# Editing a minibinder against a bacterial NYN domain protein

The target, a bacterial NYN domain-containing protein: MKPACKDRVIVYVDGFNLYYGLKSKWKNRFLWLDLRLLSYNLLRGRQTLIGVKYFTSRVSQNNKDLGKWKRQNTYLEALRAKGDIEFYWGHYVQKEMYCPSCKFNWDNPEEKRTDVAIAVEMLVDSQQDKLDTAILISGDSDLVPPVEKVVELYQKRVVVAFPPHRWSGALNGVATGTFVIGRKNLKISMLPGKITTKDGFELYCPGRWKTR

The starting binder, 67 residues long: QIELSPRQRELFRRLAEVYDRFAAEIAASDEDGEDIADDEEDFMANLQLSIQAVLNGKSEDFLYLLN

Predicted starting complex, target first:
Amino acid sequence: MKPACKDRVIVYVDGFNLYYGLKSKWKNRFLWLDLRLLSYNLLRGRQTLIGVKYFTSRVSQNNKDLGKWKRQNTYLEALRAKGDIEFYWGHYVQKEMYCPSCKFNWDNPEEKRTDVAIAVEMLVDSQQDKLDTAILISGDSDLVPPVEKVVELYQKRVVVAFPPHRWSGALNGVATGTFVIGRKNLKISMLPGKITTKDGFELYCPGRWKTR
Amino acid sequence: QIELSPRQRELFRRLAEVYDRFAAEIAASDEDGEDIADDEEDFMANLQLSIQAVLNGKSEDFLYLLN
Repeated sequence: MKPACKDRVIVYVDGFNLYYGLKSKWKNRFLWLDLRLLSYNLLRGRQTLIGVKYFTSRVSQNNKDLGKWKRQNTYLEALRAKGDIEFYWGHYVQKEMYCPSCKFNWDNPEEKRTDVAIAVEMLVDSQQDKLDTAILISGDSDLVPPVEKVVELYQKRVVVAFPPHRWSGALNGVATGTFVIGRKNLKISMLPGKITTKDGFELYCPGRWKTR
Repeated sequence: QIELSPRQRELFRRLAEVYDRFAAEIAASDEDGEDIADDEEDFMANLQLSIQAVLNGKSEDFLYLLN
């Protein structure tokens, strides 16, 4: 029997990076994923899970595939109902584009800013001594500078858990340790097929996500 | 031009043993061939990450395949 854990872990989930990695390798098999359970299953030895921070953005209602909006909404509500994760929302701003030469206007959606939010939260949590180890679920090499600072300036450990097809040599170079999230991790970390909210509303895994 | 330290050679030997155990596990498996191929892809990525970590002098406590 192991004594009480002395290694406090916060997990930082880059939502879209994880989603596209899972989709790329496994299609829809592992999209109905319990992020808290996954985070717990990634711990080693005497580590204690202090928190899970999930960085994502809502799919626009103007998206051509309204089914995609509905499936995301169902998943986000399921994660909320299961509880014990913190949501950090990226920003979408519709930008109007104008060509002075042809007098034409069109709309261009603003890019998401989840990588900045991840960086800020990792640095602030480390400075405030809220963790001993950060687990970053992302392969975005733009996150090298904050990982470097957490390790070098704040003397905390950073383990990077790469989504499938998202691993990065640059992140591997600066992190304390890295690995790729595999099928065995994913299959034991799925949400149940039905989730009941505290209001009694029932949420079901989307039909498209139940097949291979 | 680059000589491996005695510690790095030992860690590479241990990684080679992990490779051999994985290969034996796959040879004995009756799982779906696509799942096996996908598992092999993940293992090879983890092996490459571990090899680079050894070359970069990282602590063995954080070499995924050895822990």

The site has a basic side, with target Lys25, Arg29, Arg183 and Arg212, and a more hydrophobic stretch around Phe162, Trp167, Phe179 and Val180. The binder lays its second helix across both, while its C-terminal loop reaches toward target Arg44, Arg157 and Val159.

Every structure and binding outcome here is computed, not measured. Each variant is built on the best design so far, called the template, and replaces it only if the calculation favors the change.

## Lys58 to Tyr

Binder Lys58, in the C-terminal loop, hydrogen bonds to the backbone of target Gly173 and Ala175. Can tyrosine take its place?

Result: The modelled interaction gets much weaker, and the variant has no reliable placement. A flexible, positively charged lysine suits backbone carbonyls, which a rigid ring probably cannot reach in the same way.

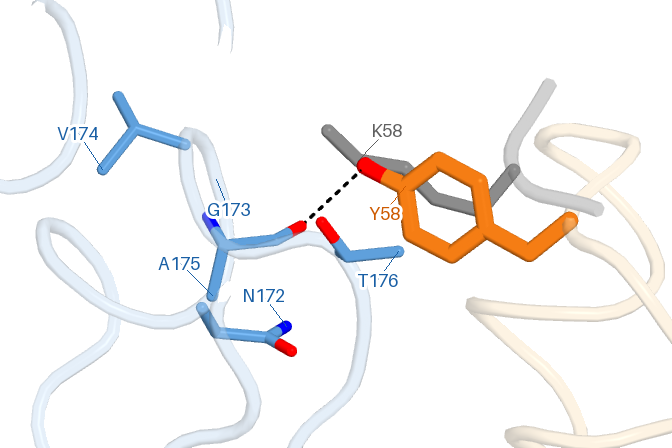
Lys58 to Tyr near target Gly173 and Ala175, with the old side chain gray, the new one orange and target residues blue. In every panel, a dashed line is a polar contact in that particular model; the text follows the consensus of the predictions, so the two can differ.

## Asp35 to Glu and Asn46 to Gly

In the binder's second helix, Asp35 forms salt bridges with target Arg29, Arg183 and Arg212. Asn46 rests against target Phe179 and Val180, hydrogen bonding to the latter's backbone. What happens when one side chain lengthens and the other disappears?

Result: The pair is strongly disfavored by the calculation, with no dependable pose. Glutamate may overshoot the arginine cluster, and glycine may loosen the helix while giving up contacts. Either could be responsible.

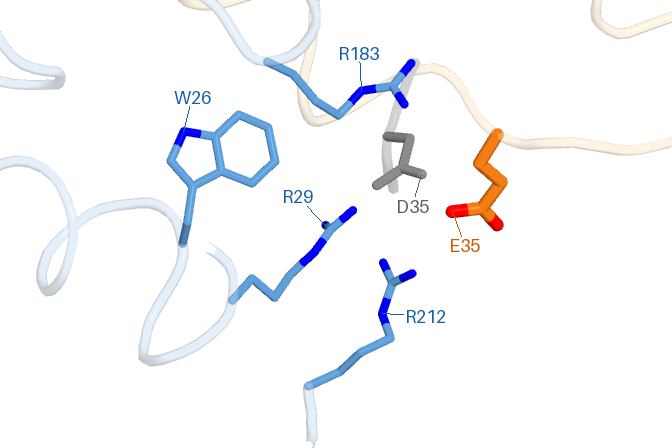
Asp35 to Glu, overlaid on the template's pose, with target Arg29, Arg183 and Arg212.

## Asp32 to Leu

Binder Asp32, in the loop between the helices, pairs with target Arg212. How does a hydrophobic residue of similar shape fare?

Result: Predicted binding weakens sharply, and the docking becomes uncertain. Leucine cannot form the salt bridge and is likely a poor match for such charged surroundings.

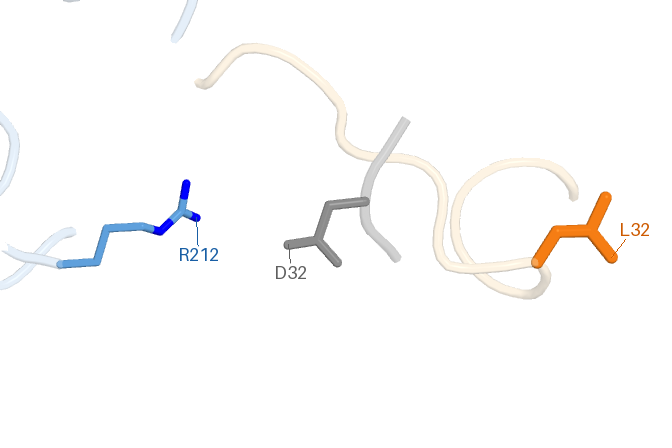
Asp32 to Leu, overlaid on the template's pose, beside target Arg212.

## Asp42 to Glu

Binder Asp42 makes a salt bridge from the second helix to target Lys25. What does one extra methylene do?

Result: The modelled interaction gets weaker. Glu42 lies against target Gly182 and no longer pairs with Lys25, although binder Asp38 gains a hydrogen bond to target Trp26. The charge is unchanged, so its position seems to matter.

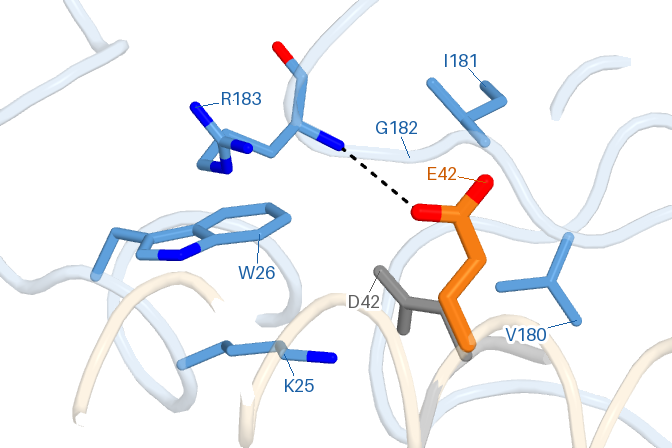
Asp42 to Glu among target Lys25, Trp26 and Gly182.

## Asn46 to Leu

Binder Asn46 combines contact with target Phe179 and Val180 with a hydrogen bond to the Val180 backbone. Does leucine suit these nonpolar neighbors?

Result: The calculation heavily disfavors it and finds no convincing pose. Leucine could cover the target's backbone without satisfying it, which suggests that this position needs a polar group.

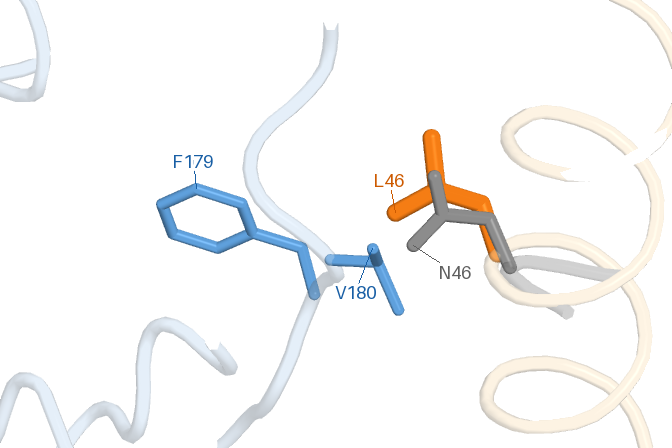
Asn46 to Leu, overlaid on the template's pose, with target Phe179 and Val180.

## Ala45 to Phe and Tyr64 to Ile

Binder Ala45 sits against target Trp167, and Tyr64, in the C-terminal loop, against target Phe179. What comes of adding a ring at one position and removing one at the other?

Result: The modelled interaction is far weaker, and the binder's placement is unreliable. Phenylalanine may crowd Trp167, or isoleucine may fall short of Phe179, but the two effects cannot be separated.

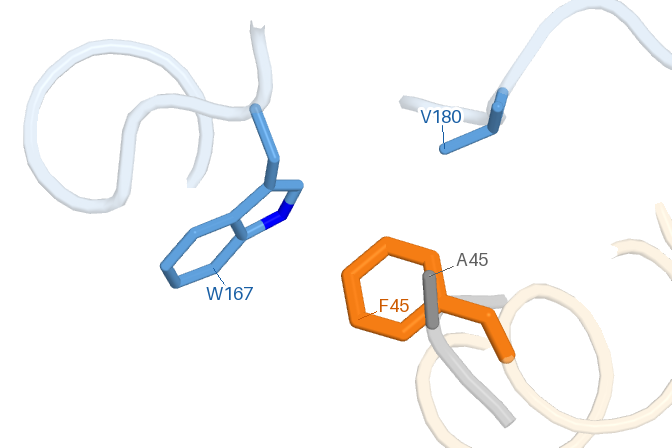
Ala45 to Phe beside target Trp167 and Val180.

## Gln52 to Glu

Binder Gln52, in the second helix, only grazes target Asn172. Does swapping its amide for an acid matter?

Result: The edit is disfavored by the calculation, and no trustworthy pose emerges. So light a contact explains little, though a new charge with no basic partner may be costly.

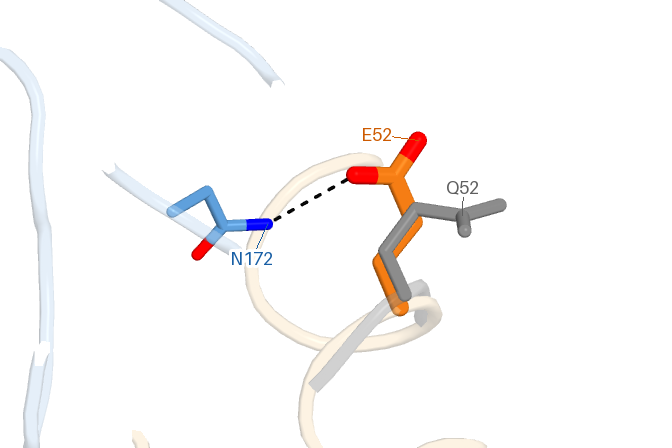
Gln52 to Glu near target Asn172.

## Asn67 to Gln

The binder's last residue, Asn67, brushes target Arg44. What does a longer amide change?

Result: The modelled interaction gets stronger, and this variant becomes the template. Gln67 touches Arg44 just as lightly, so the contacts do not explain the gain.

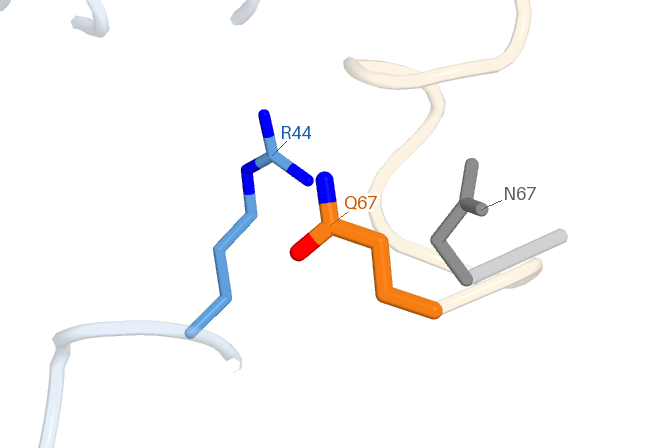
Asn67 to Gln next to target Arg44.

## Gln67 to Ala

Binder Gln67 has only that faint contact with target Arg44. What if it shrinks to alanine?

Result: Predicted binding is essentially unchanged, so Gln67 stays. Ala67 settles against Arg44. Elsewhere, binder Glu25 and Glu31 gain salt bridges to target Lys184 and Lys187, while binder Glu41 loses its hydrogen bond to target His165. The terminal amide appears dispensable.

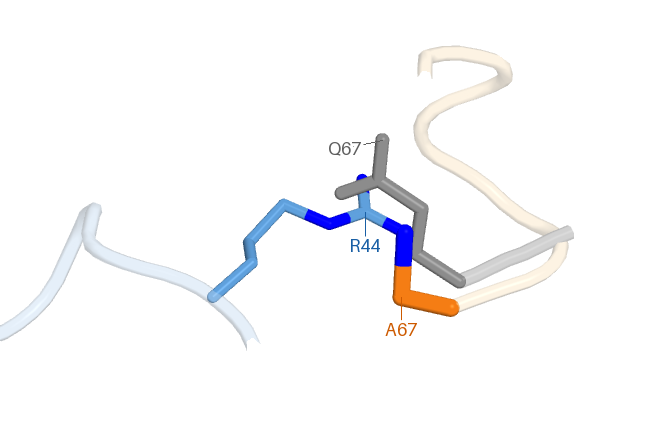
Gln67 to Ala next to target Arg44.

## Glu31 to Gln

Binder Glu31, in the loop between the helices, forms a salt bridge with target Arg183. How much rides on its charge?

Result: The calculation rates the two about equally, and the template keeps Glu31. Gln31 hardly reaches Arg183, and binder Asp35 also loses its hold on that arginine. These particular pairings may add little, perhaps because water competes for them.

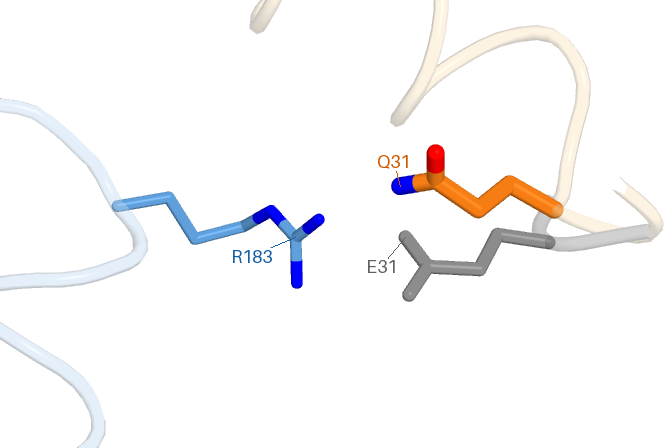
Glu31 to Gln beside target Arg183.

## Phe62 to Tyr

Binder Phe62, in the C-terminal loop, nestles against target Arg157, Val159 and Thr176. What does adding a hydroxyl do?

Result: The modelled interaction weakens. Tyr62 keeps all three neighbors and adds a hydrogen bond to Arg157. The second helix also gains contacts, but binder Asp38 loses its backbone hydrogen bond to target Lys25. Possibly the hydroxyl's new bond does not repay the cost of shedding water.

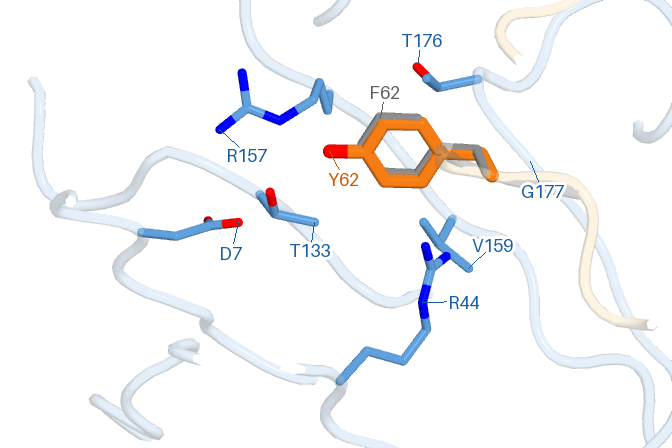
Phe62 to Tyr with target Arg157, Val159 and Thr176.

## Leu49 to Phe

From the second helix, binder Leu49 contacts target Phe162, Trp167, Asn172, Thr178 and Phe179. How does an aromatic ring fit among them?

Result: It is strongly disfavored by the calculation. Phe49 retains only Phe162 and Asn172, and picks up target Val180. Binder Glu41, Gln48 and Lys58 each lose a contact too, suggesting that the larger ring pushes the helix out of its seat.

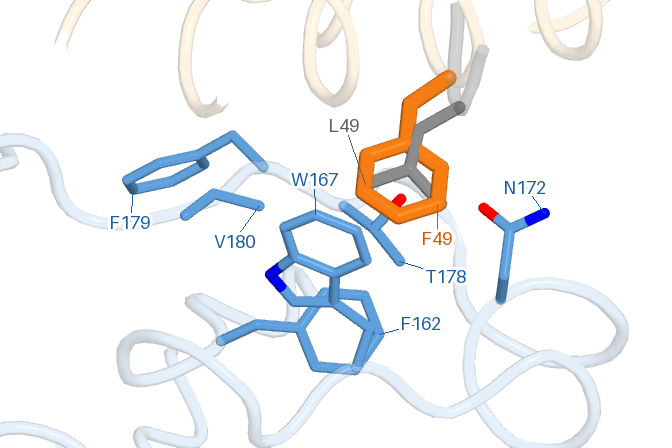
Leu49 to Phe among target Phe162, Trp167, Asn172 and Phe179.

## Glu25 to Ala and Phe62 to Trp

Binder Glu25, in the first helix, has no lasting target contact in this template. Phe62 lies against target Arg157, Val159 and Thr176. What follows from trimming the first and enlarging the second?

Result: The modelled interaction strengthens, and both edits enter the template. Ala25 makes no steady contact either. Trp62 keeps the old neighbors and reaches target Arg44, while binder Leu49 gains a backbone hydrogen bond to target Asn172. A broad indole suits arginine side chains, and alanine may steady the helix, but neither edit can be credited alone.

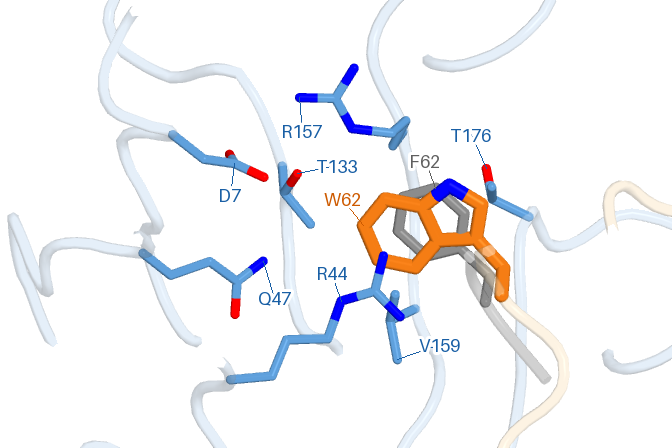
Phe62 to Trp with target Arg44, Arg157, Val159 and Thr176.

## Asp42 to His and Lys58 to Met

Binder Asp42 pairs with target Lys25, and binder Lys58 donates hydrogen bonds to the backbone of target Gly173 and Ala175. What happens when both charges go?

Result: Predicted binding drops steeply. His42 hydrogen bonds to the backbone of target Val180 and Gly182, and Met58 leans on target Thr176 and Gly177. Binder Asp38 takes over the salt bridge to Lys25, while Leu49 loses its bond to target Asn172. The new contacts apparently cannot replace the old, though each edit's share is unknown.

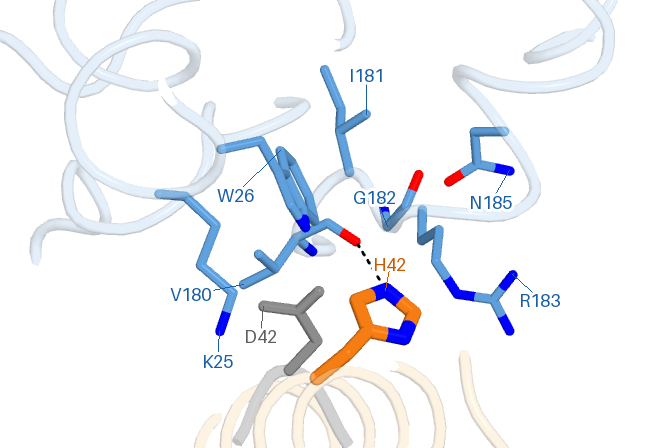
Asp42 to His near target Lys25, Val180 and Gly182.

## Asn46 to Gln

Binder Asn46 still touches target Phe179 and Val180 and hydrogen bonds to the Val180 backbone. How does the same amide behave on a longer arm?

Result: The edit is favored by the calculation and joins the template. Gln46 keeps those contacts and adds a hydrogen bond to the backbone of target Thr178. Nearby packing shifts, with binder Glu41 replacing Gln48 against target Trp167. The extra reach likely lets the amide satisfy two backbone sites, which neither leucine nor glycine can offer from a side chain.

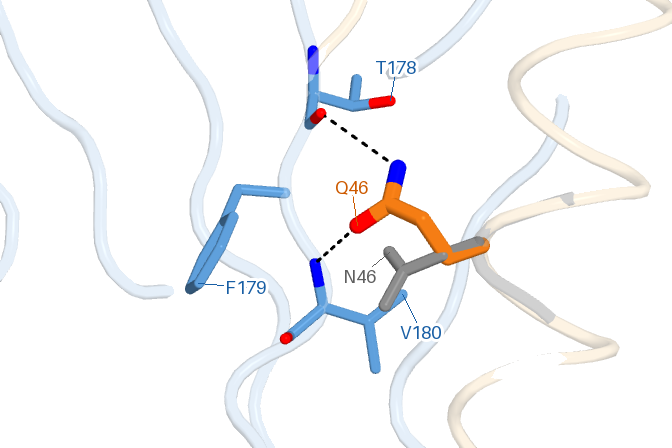
Asn46 to Gln along target Thr178, Phe179 and Val180.

## Glu40 to Ile

Binder Glu40 lies in the second helix and makes no consistent contact with the target. Does isoleucine there make a difference?

Result: The modelled interaction becomes much weaker, with no reliable pose. Target contacts cannot account for this. The branched, hydrophobic side chain may disturb the binder's own helix.

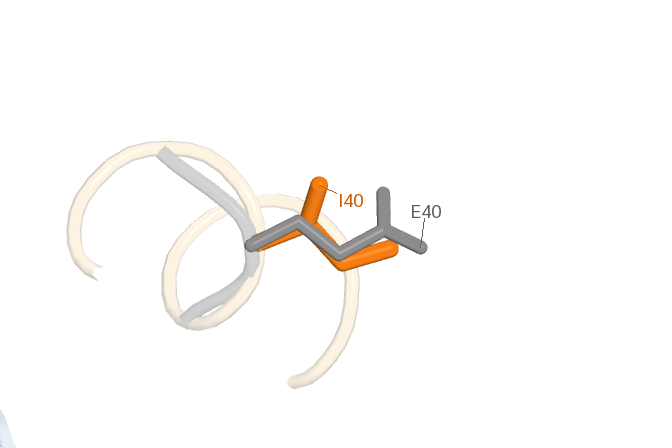
Glu40 to Ile, with no target residue close enough to be drawn.

## Asn56 to Asp and Ser59 to Lys

Binder Asn56, late in the second helix, skims target Gly173, while Ser59 in the following loop has no stable target contact. What do two new charges do here?

Result: The calculation disfavors the pair by a wide margin. Neither new residue engages the target steadily. Binder Leu65 gains contact with target Thr178, but Gln46 loses its hydrogen bond there and Asp35 lets go of target Arg183. One or both edits may shift the binder as a whole.

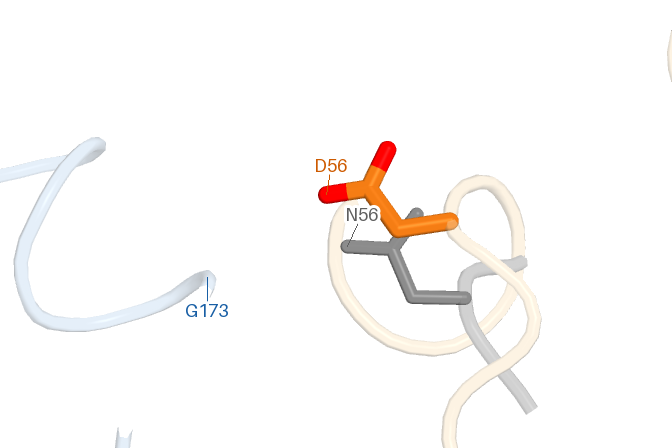
Asn56 to Asp near target Gly173.

## What this target wants from a binder

The best design overall carries Glu25 to Ala, Asn46 to Gln, Phe62 to Trp and Asn67 to Gln. Its modelled interaction is much stronger than that of the starting binder, and its interface is predicted with confidence.

The final sequence: QIELSPRQRELFRRLAEVYDRFAAAIAASDEDGEDIADDEEDFMAQLQLSIQAVLNGKSEDWLYLLQ

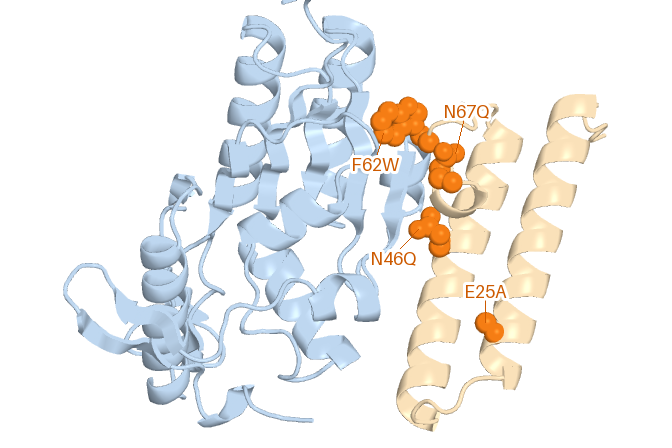
The final complex, with the target pale blue, the binder pale orange and side chains that differ from the start as orange spheres.

On the target's basic side, the predictions favor an acidic binder surface. Binder Asp35 meets target Arg29, Arg183 and Arg212, and position 42 prefers aspartate to glutamate opposite target Lys25. Asp32 fares far better than leucine, whereas the charge at 31 appears optional.

In the middle, the calculation favors glutamine at binder position 46, bonding to the backbone of target Thr178 and Val180, and leucine rather than phenylalanine at 49. Binder Ala45 and Tyr64 cover target Trp167 and Phe179, though they were only changed together.

In the binder's C-terminal loop, the predictions favor lysine at 58 for the target's backbone carbonyls and a large ring without a hydroxyl at 62. Tryptophan fills that role in the final design, but was tested only alongside Ala25.

The predictions argue against trading polar anchors for hydrophobic residues, adding bulk at 49, or assuming that positions with little target contact, such as 40 and 52, are free to change.